The starting design is a 63-residue minibinder against a protein-serine/threonine phosphatase from Lophotrochozoa.

Target: MDLNMFSQIAHITEHLFLSSAGAVKSDRIRNLGITNVINCTLEIPNLQLSGVECIQIHVEDAPHARLGIYFDRCADKIHQVSQKGGRTLVHCMAGVSRSASLCIAYMMKYQRLTLKQAYEHVKKRRPVIRPNTGFWRQLIEFERRLFGRTTVKMISSSIGPIPDVYKEETRNMEPPMKSHVCMQEACIIS

Starting design: EPIKMLTPEQVDEFFRLADEDDKKKARYILRKAAEADPNDPEAMETAREGMQFLHRLLESLRQ

Modelled complex:
């Protein structure tokens, strides 16, 4: 991840922010008027700052991890905080997958965006987001539950299953067969 | 796969450069890595990800 993006706090809406854990600092939290932090890590302690409620979601960034059981709770909390004039920061380790997925879920539920629209909105504001494939499946199921239809499909690719919205992003990548041989040998070697 | 720990020199450098918010993150991560049961795959993965984060944070502090 670009070191600039490591320290950046993305403004998703007027009341919702997204970052890596590296950007989580007491003075920045106060300066942005953040009153609620959703910490999507197992590795980083909750911020202890007066006037700031911190919620920790113990989920790893892995396709098998059940992040989706928190989509409603977290989206509802973000909304409730905004109704009281507060602001929420959602972060994970890198601000790329877990926290991004929670922001996308909020945008679907309370901004009434389709999954595709919600992803595009968050991606535009934080270009480094890339939810893992398991979180995509959980987001697709969340969209189906909210709207009775889906706008993103999982497809096959040279690097394995990906959401169809990634296909424009993957056309510029080298096939994983060359990287796969190096990656498998790299896992063995390093 | 192996957890890449910070050397004692890197730990000293980190605590020299870091503000209190980053020190709290580091203390927590280092403690969790020290306490991780080698036979618990989830604890080891958490420790590995935490240590990877500390290496990134140190690199950021050096700028």
């Amino acid at each position: 991840m670009d070191l600039n993006m490591f320290s950046q706090i993305a403004h998703i809406t007027e009341h919702l922010f997204l970052s890596s854990a590296g950007a989580v600092k007491s003075d920045r939290i106060r300066n942005l008027g953040i009153t609620n932090v959703i910490n999507c890590t197992l590795e980083i302690p909750n911020l202890q700052l007066s006037g700031v409620e911190c919620i920790q979601i113990h989920v790893e960034d892995a396709p098998h991890a059940r992040l989706g059981i928190y989509f409603d709770r977290c989206a509802d909390k973000i909304h409730q905080v905004s109704q009281k004039g507060g602001r929420t920061l959602v972060h994970c380790m890198a601000g790329v997958s877990r926290s991004a997925s929670l922001c996308i879920a909020y945008m679907m539920k309370y901004q009434r965006l389709t999954l595709k629209q919600a992803y595009e909105h968050v991606k535009k504001r934080r270009p480094v987001i890339r939810p893992n494939t398991g979180f995509w499946r959980q987001l697709i199921e969340f969209e189906r539950r909210l709207f009775g239809r889906t706008t993103v499909k999982m497809i096959s690719s040279s690097i394995g299953p990906i959401p169809d919205v990634y296909k424009e992003e993957t056309r510029n990548m080298e096939p994983p067969m060359k990287s796969h041989v190096c990656m498998q040998e790299a896992c063995i070697i390093s | 796969e192996p957890i890449k720990m910070l050397t004692p020199e890197q730990v000293d450098e980190f605590f020299r450069l870091a503000d209190e918010d980053d020190k709290k993150k580091a203390r927590y991560i280092l403690r969790k890595a020290a306490e991780a049961d080698p036979n618990d795959p989830e604890a080891m993965e958490t420790a590995r990800e935490g240590m990877q984060f500390l290496h990134r944070l140190l690199e950021s502090l050096r700028q």

All structures and shifts in binding here are computed, not measured.

The binder meets the target mainly through helices 2 and 3. Around the start of helix 2, its D19, D21 and D22 gather at target K25 and S26, while its own K25, Y28 and I29 lie against target I44. Helix 3 runs past the target's acidic E60 and E43, then rests binder F53, R56, L57 and S60 on target F6. Each variant is built on the best design so far, called the baseline.

## Variant 1

The changes are D to Y at position 22 and T to R at position 46. Binder D22 forms a salt bridge with target K25, and T46 rests on target L42 and E43. Predicted binding versus the baseline: far weaker. No reliable pose emerges. The lost salt bridge may matter, but the two changes are not separated.

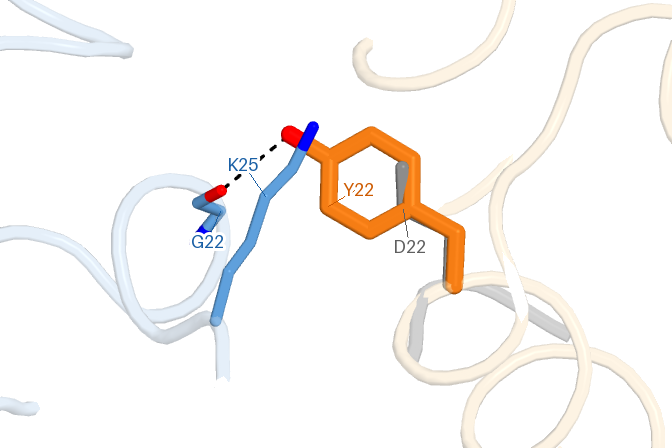
D to Y at position 22, with the old side chain gray, the new one orange, and target G22 and K25 blue. Dashes in these pictures mark polar contacts in a single prediction; the text follows the consensus of the predictions, so the two can differ.

## Variant 2

D to T at position 22 and T to M at position 46 replace the same partners of target K25, L42 and E43. The pair appears highly detrimental to predicted binding, and the binder's placement becomes uncertain. Both variants so far remove the charge at position 22, a plausible shared cause.

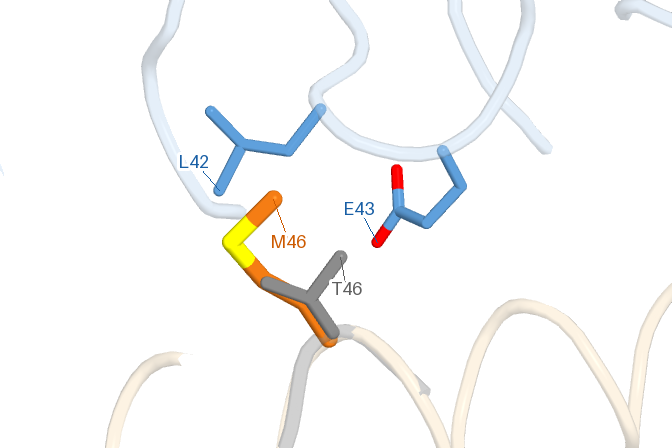
T to M at position 46, laid onto the baseline pose beside target L42 and E43.

## Variant 3

D to Q at position 21 alters a residue that touches target K25 and hydrogen-bonds to target S26, including its backbone. Following this change, the modelled complex is about equally stable, so the baseline stays. Q21 keeps those contacts, suggesting that hydrogen bonding matters more here than charge.

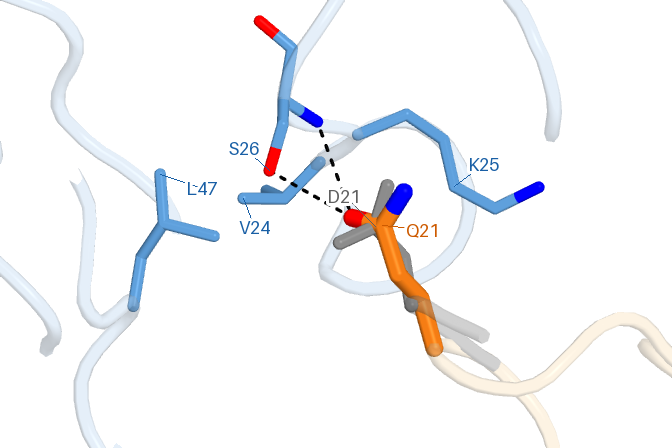
D to Q at position 21, near target V24, K25, S26 and L47.

## Variant 4

This variant combines E to S at position 49 with F to P at position 53. Binder E49 lies against the like-charged target E43, while F53 nestles among target F6, A21, G22, I44 and M93. The mutant is expected to bind far less avidly than the baseline, and has no dependable pose. Proline removes the aromatic ring and may distort helix 3, though its effect is not isolated.

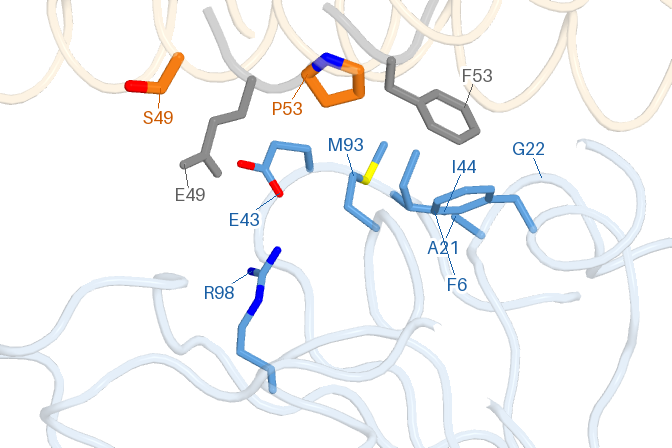
F to P at position 53 and E to S at position 49, with target F6, A21, G22, E43, I44, M93 and R98.

## Variant 5

The change is K to R at position 25. This binder lysine hydrogen-bonds to the backbone of target A21 and V24 and leans on I44. Predicted binding versus the baseline: weaker. Arginine keeps the backbone bonds but lies against target P45 instead. Binder Y28 also loses target I44, and R56 loses its bond to target M1. The bulkier tip probably unsettles the fit.

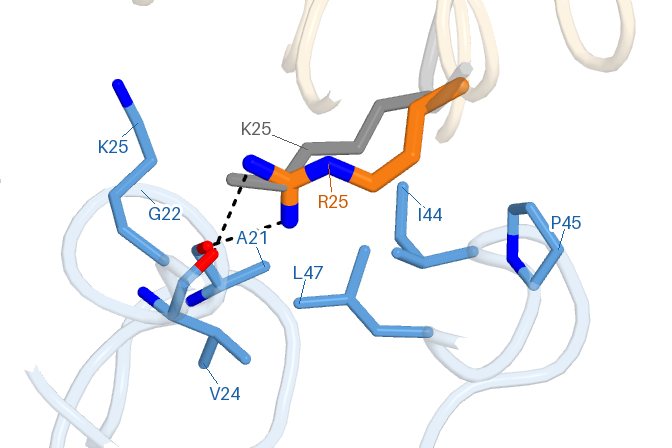
K to R at position 25, among target A21, G22, V24, K25, I44, P45 and L47.

## Variant 6

K to L at position 25 replaces the same link to target A21, V24 and I44. In the prediction, it appears severely detrimental to binding. No trustworthy pose is found. Leucine's side chain cannot donate hydrogen bonds, so it likely leaves the target's backbone carbonyls without a partner.

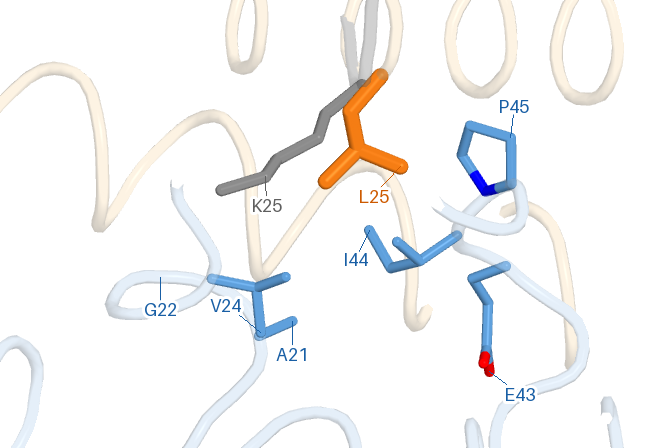
K to L at position 25, laid onto the baseline pose with target A21, G22, V24, E43, I44 and P45.

## Variant 7

F to R at position 53 exchanges the ring that sits among target F6, A21, G22, I44 and M93. Following this change, the complex is predicted to be much less stable. Its geometry is unresolved, but a charged side chain probably suits this largely nonpolar patch poorly.

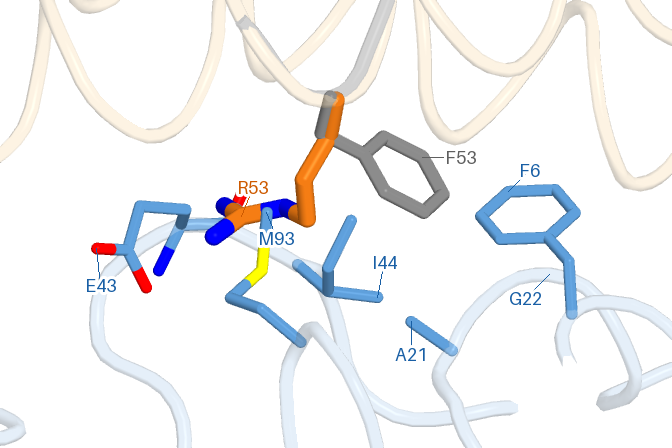
F to R at position 53, overlaid on the baseline pose with target F6, A21, G22, E43, I44 and M93.

## Variant 8

Q to L at position 63 changes the binder's last residue, which only grazes target L3. The mutant is expected to bind much as the baseline does, and is not kept. L63 settles against target L3, but a contact at a presumably mobile chain end may be worth little.

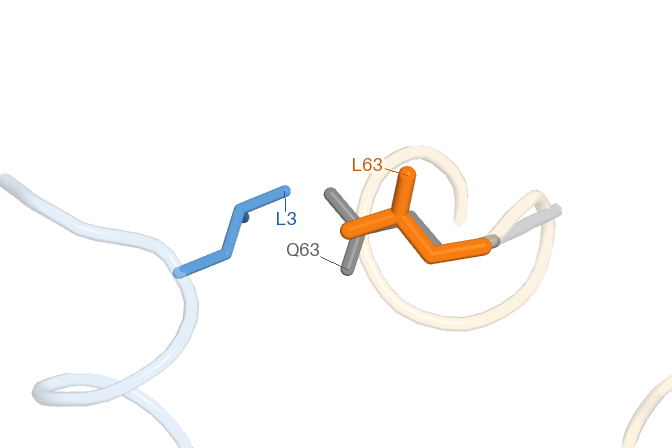
Q to L at position 63, beside target L3.

## Variant 9

The change is D to L at position 21, where aspartate touches target K25 and hydrogen-bonds to S26. Computed binding versus the baseline: far weaker. The binder cannot be placed with confidence. Since glutamine is tolerated here, the likely cause is the loss of side-chain hydrogen bonding rather than of charge.

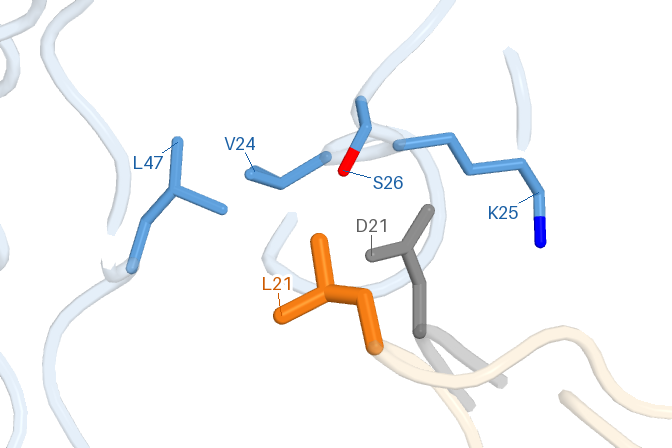
D to L at position 21, near target V24, K25, S26 and L47.

## Variant 10

R to K at position 56 shortens a residue that lies on target M1 and F6 and hydrogen-bonds to the M1 backbone. The change appears inconsequential for predicted binding and is set aside. K56 retains only target F6, which suggests the M1 contacts are dispensable.

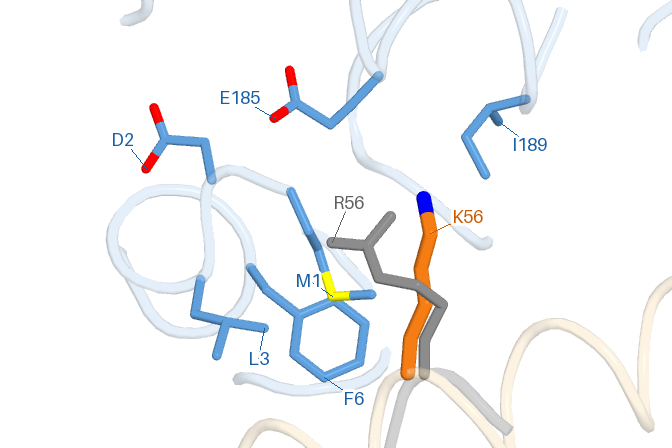
R to K at position 56, with target M1, D2, L3, F6, E185 and I189.

## Variant 11

The changes are D to Y at position 21, G to N at position 50 and Q to W at position 63. Binder D21 bonds to target S26, G50 brushes target E43 and M93, and Q63 skims target L3. Following these changes, the modelled complex is far less stable, with no credible pose. Disrupted bonding to S26 would fit variant 9, although the other changes may contribute.

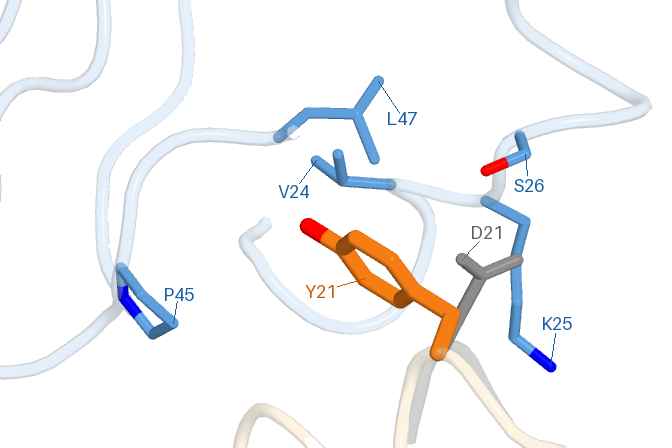
D to Y at position 21, laid onto the baseline pose with target V24, K25, S26, P45 and L47.

## Variant 12

E to R at position 45 comes with Q to R at position 52. Binder E45 just reaches target E60, and Q52 has no consistent partner. The mutant is predicted to bind more avidly and becomes the baseline. R45 forms a salt bridge with target E60, while R52 only grazes target I188. The charge reversal is the likelier explanation, but neither change is tested alone.

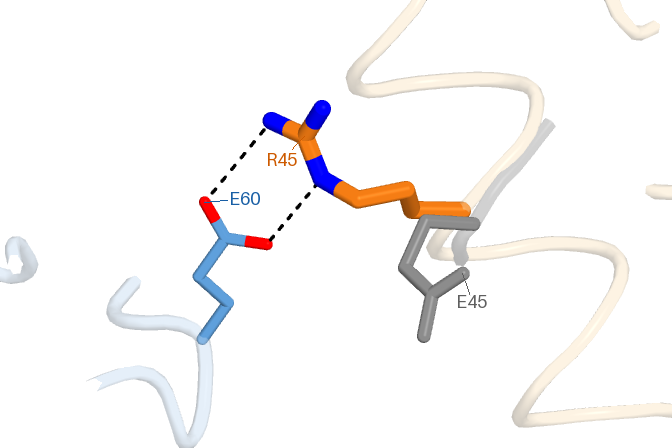
E to R at position 45, beside target E60.

## Variant 13

This variant has K to A at position 25, E to Y at position 49 and Q to I at position 63. Binder K25 bonds to the backbone of target A21 and V24, E49 rests on target E43, and Q63 brushes target L3. Predicted binding versus the baseline: far weaker. Y49 gains packing on target M93, E185, A186 and I189, with hydrogen bonds to E185 and A186, and I63 meets target L3. A25, however, scarcely reaches target P45. As variant 6 suggests, losing the lysine's bonds probably outweighs the additions.

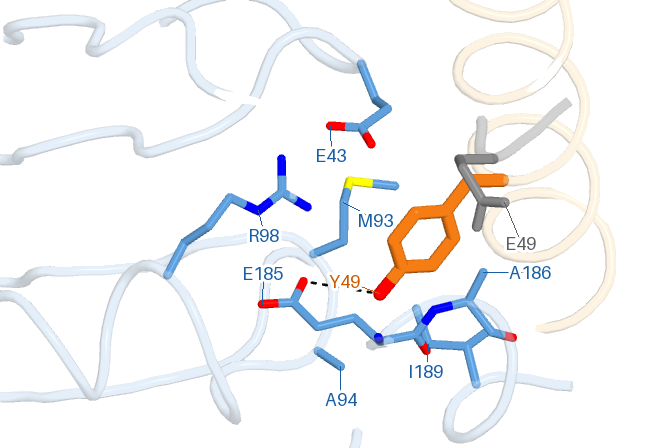
E to Y at position 49, with target E43, M93, A94, R98, E185, A186 and I189.

## Variant 14

T to R at position 46, now alone, replaces the threonine lying on target L42 and E43. It appears to matter little for computed binding and is not kept. R46 touches target L42 and forms a salt bridge with E60, perhaps redundant with that of binder R45. This tolerance points toward position 22 as the trouble in variant 1, though the baseline differs.

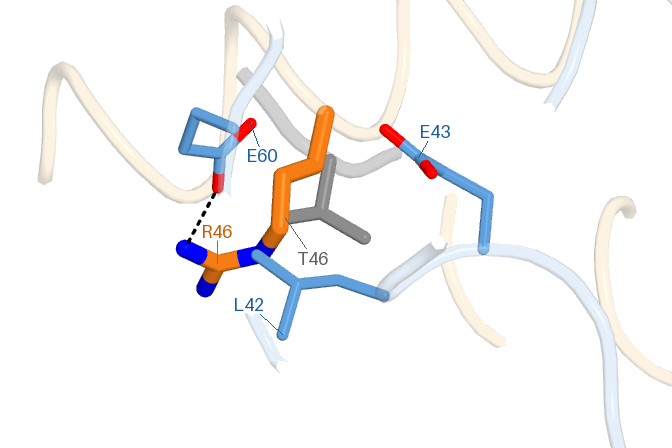
T to R at position 46, near target L42, E43 and E60.

## Variant 15

E to A at position 42 trims a residue in marginal contact with target L42. Following this change, the predicted complex is more stable, and the variant becomes the baseline. A42 makes no lasting contact, while binder D22 gains packing on target K25. The removed glutamate lies near target E60 in several earlier models, so reduced repulsion is a plausible reason.

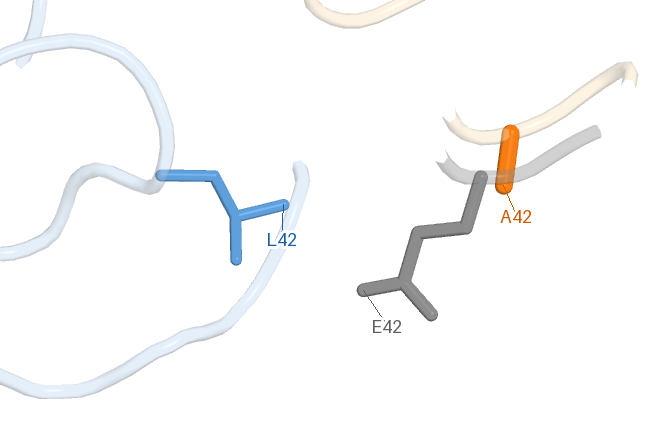
E to A at position 42, beside target L42.

## Variant 16

The changes are T to R at position 46, E to S at position 49 and G to Q at position 50. Binder T46 rests on target L42 and E43, E49 also lies on E43, and G50 grazes E43 and M93. The mutant is expected to bind more avidly than the baseline, and all three changes are kept. R46 lies along target L42 and E43, S49 hydrogen-bonds to E43, and Q50 bonds to its backbone. Giving E43 hydrogen-bond donors in place of an acidic neighbour probably helps, but no single change can be credited.

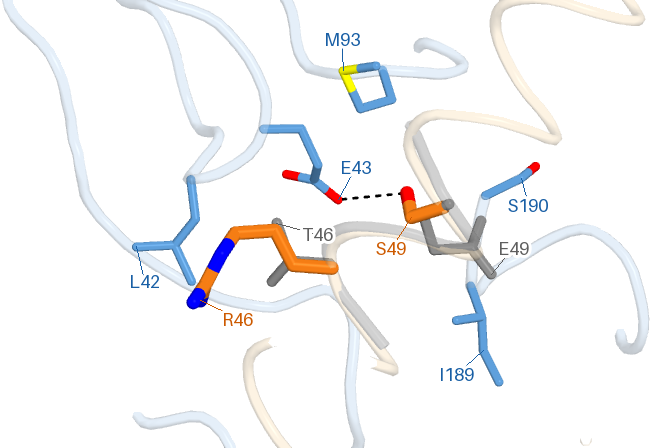
E to S at position 49 and T to R at position 46, with target L42, E43, M93, I189 and S190.

## The final design and what the target favors

Variant 16 is the best overall, with far stronger predicted binding than the start and a confidently modelled interface. It carries R45 and R52 from variant 12, A42 from variant 15, and its own R46, S49 and Q50.

Final design: EPIKMLTPEQVDEFFRLADEDDKKKARYILRKAAEADPNDPAAMRRARSQMRFLHRLLESLRQ

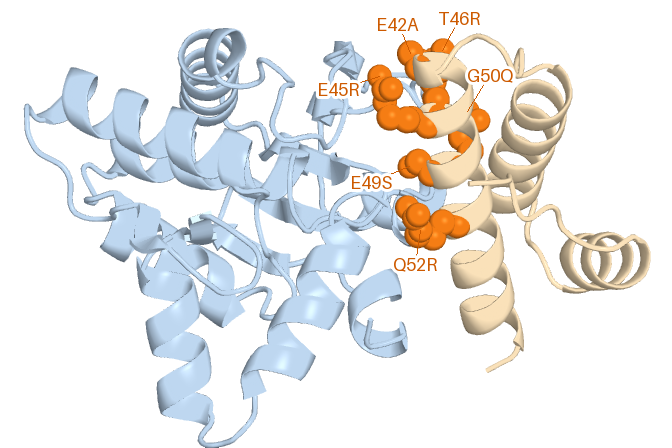
The final complex, with the target pale blue, the binder pale orange and side chains that differ from the start as orange spheres.

The predictions favor a binder with lysine at position 25, bonding to the backbone of target A21 and V24, and phenylalanine at 53, against the nonpolar patch around target F6 and M93. They also favor a hydrogen-bonding side chain, D or Q, at 21 for target S26, and probably an acid at 22 for target K25. Where helix 3 passes target E43 and E60, they favor shedding negative charge: alanine at 42 and, as tested in combinations, arginine at 45 and hydrogen-bond donors at 49 and 50.

They argue against a nonpolar side chain at binder position 21 or 25, even the conservative arginine at 25, and arginine or probably proline at 53. Extra packing at the binder's tail offers little predicted benefit, and new contacts elsewhere seem unable to make up for losing the lysine's backbone bonds.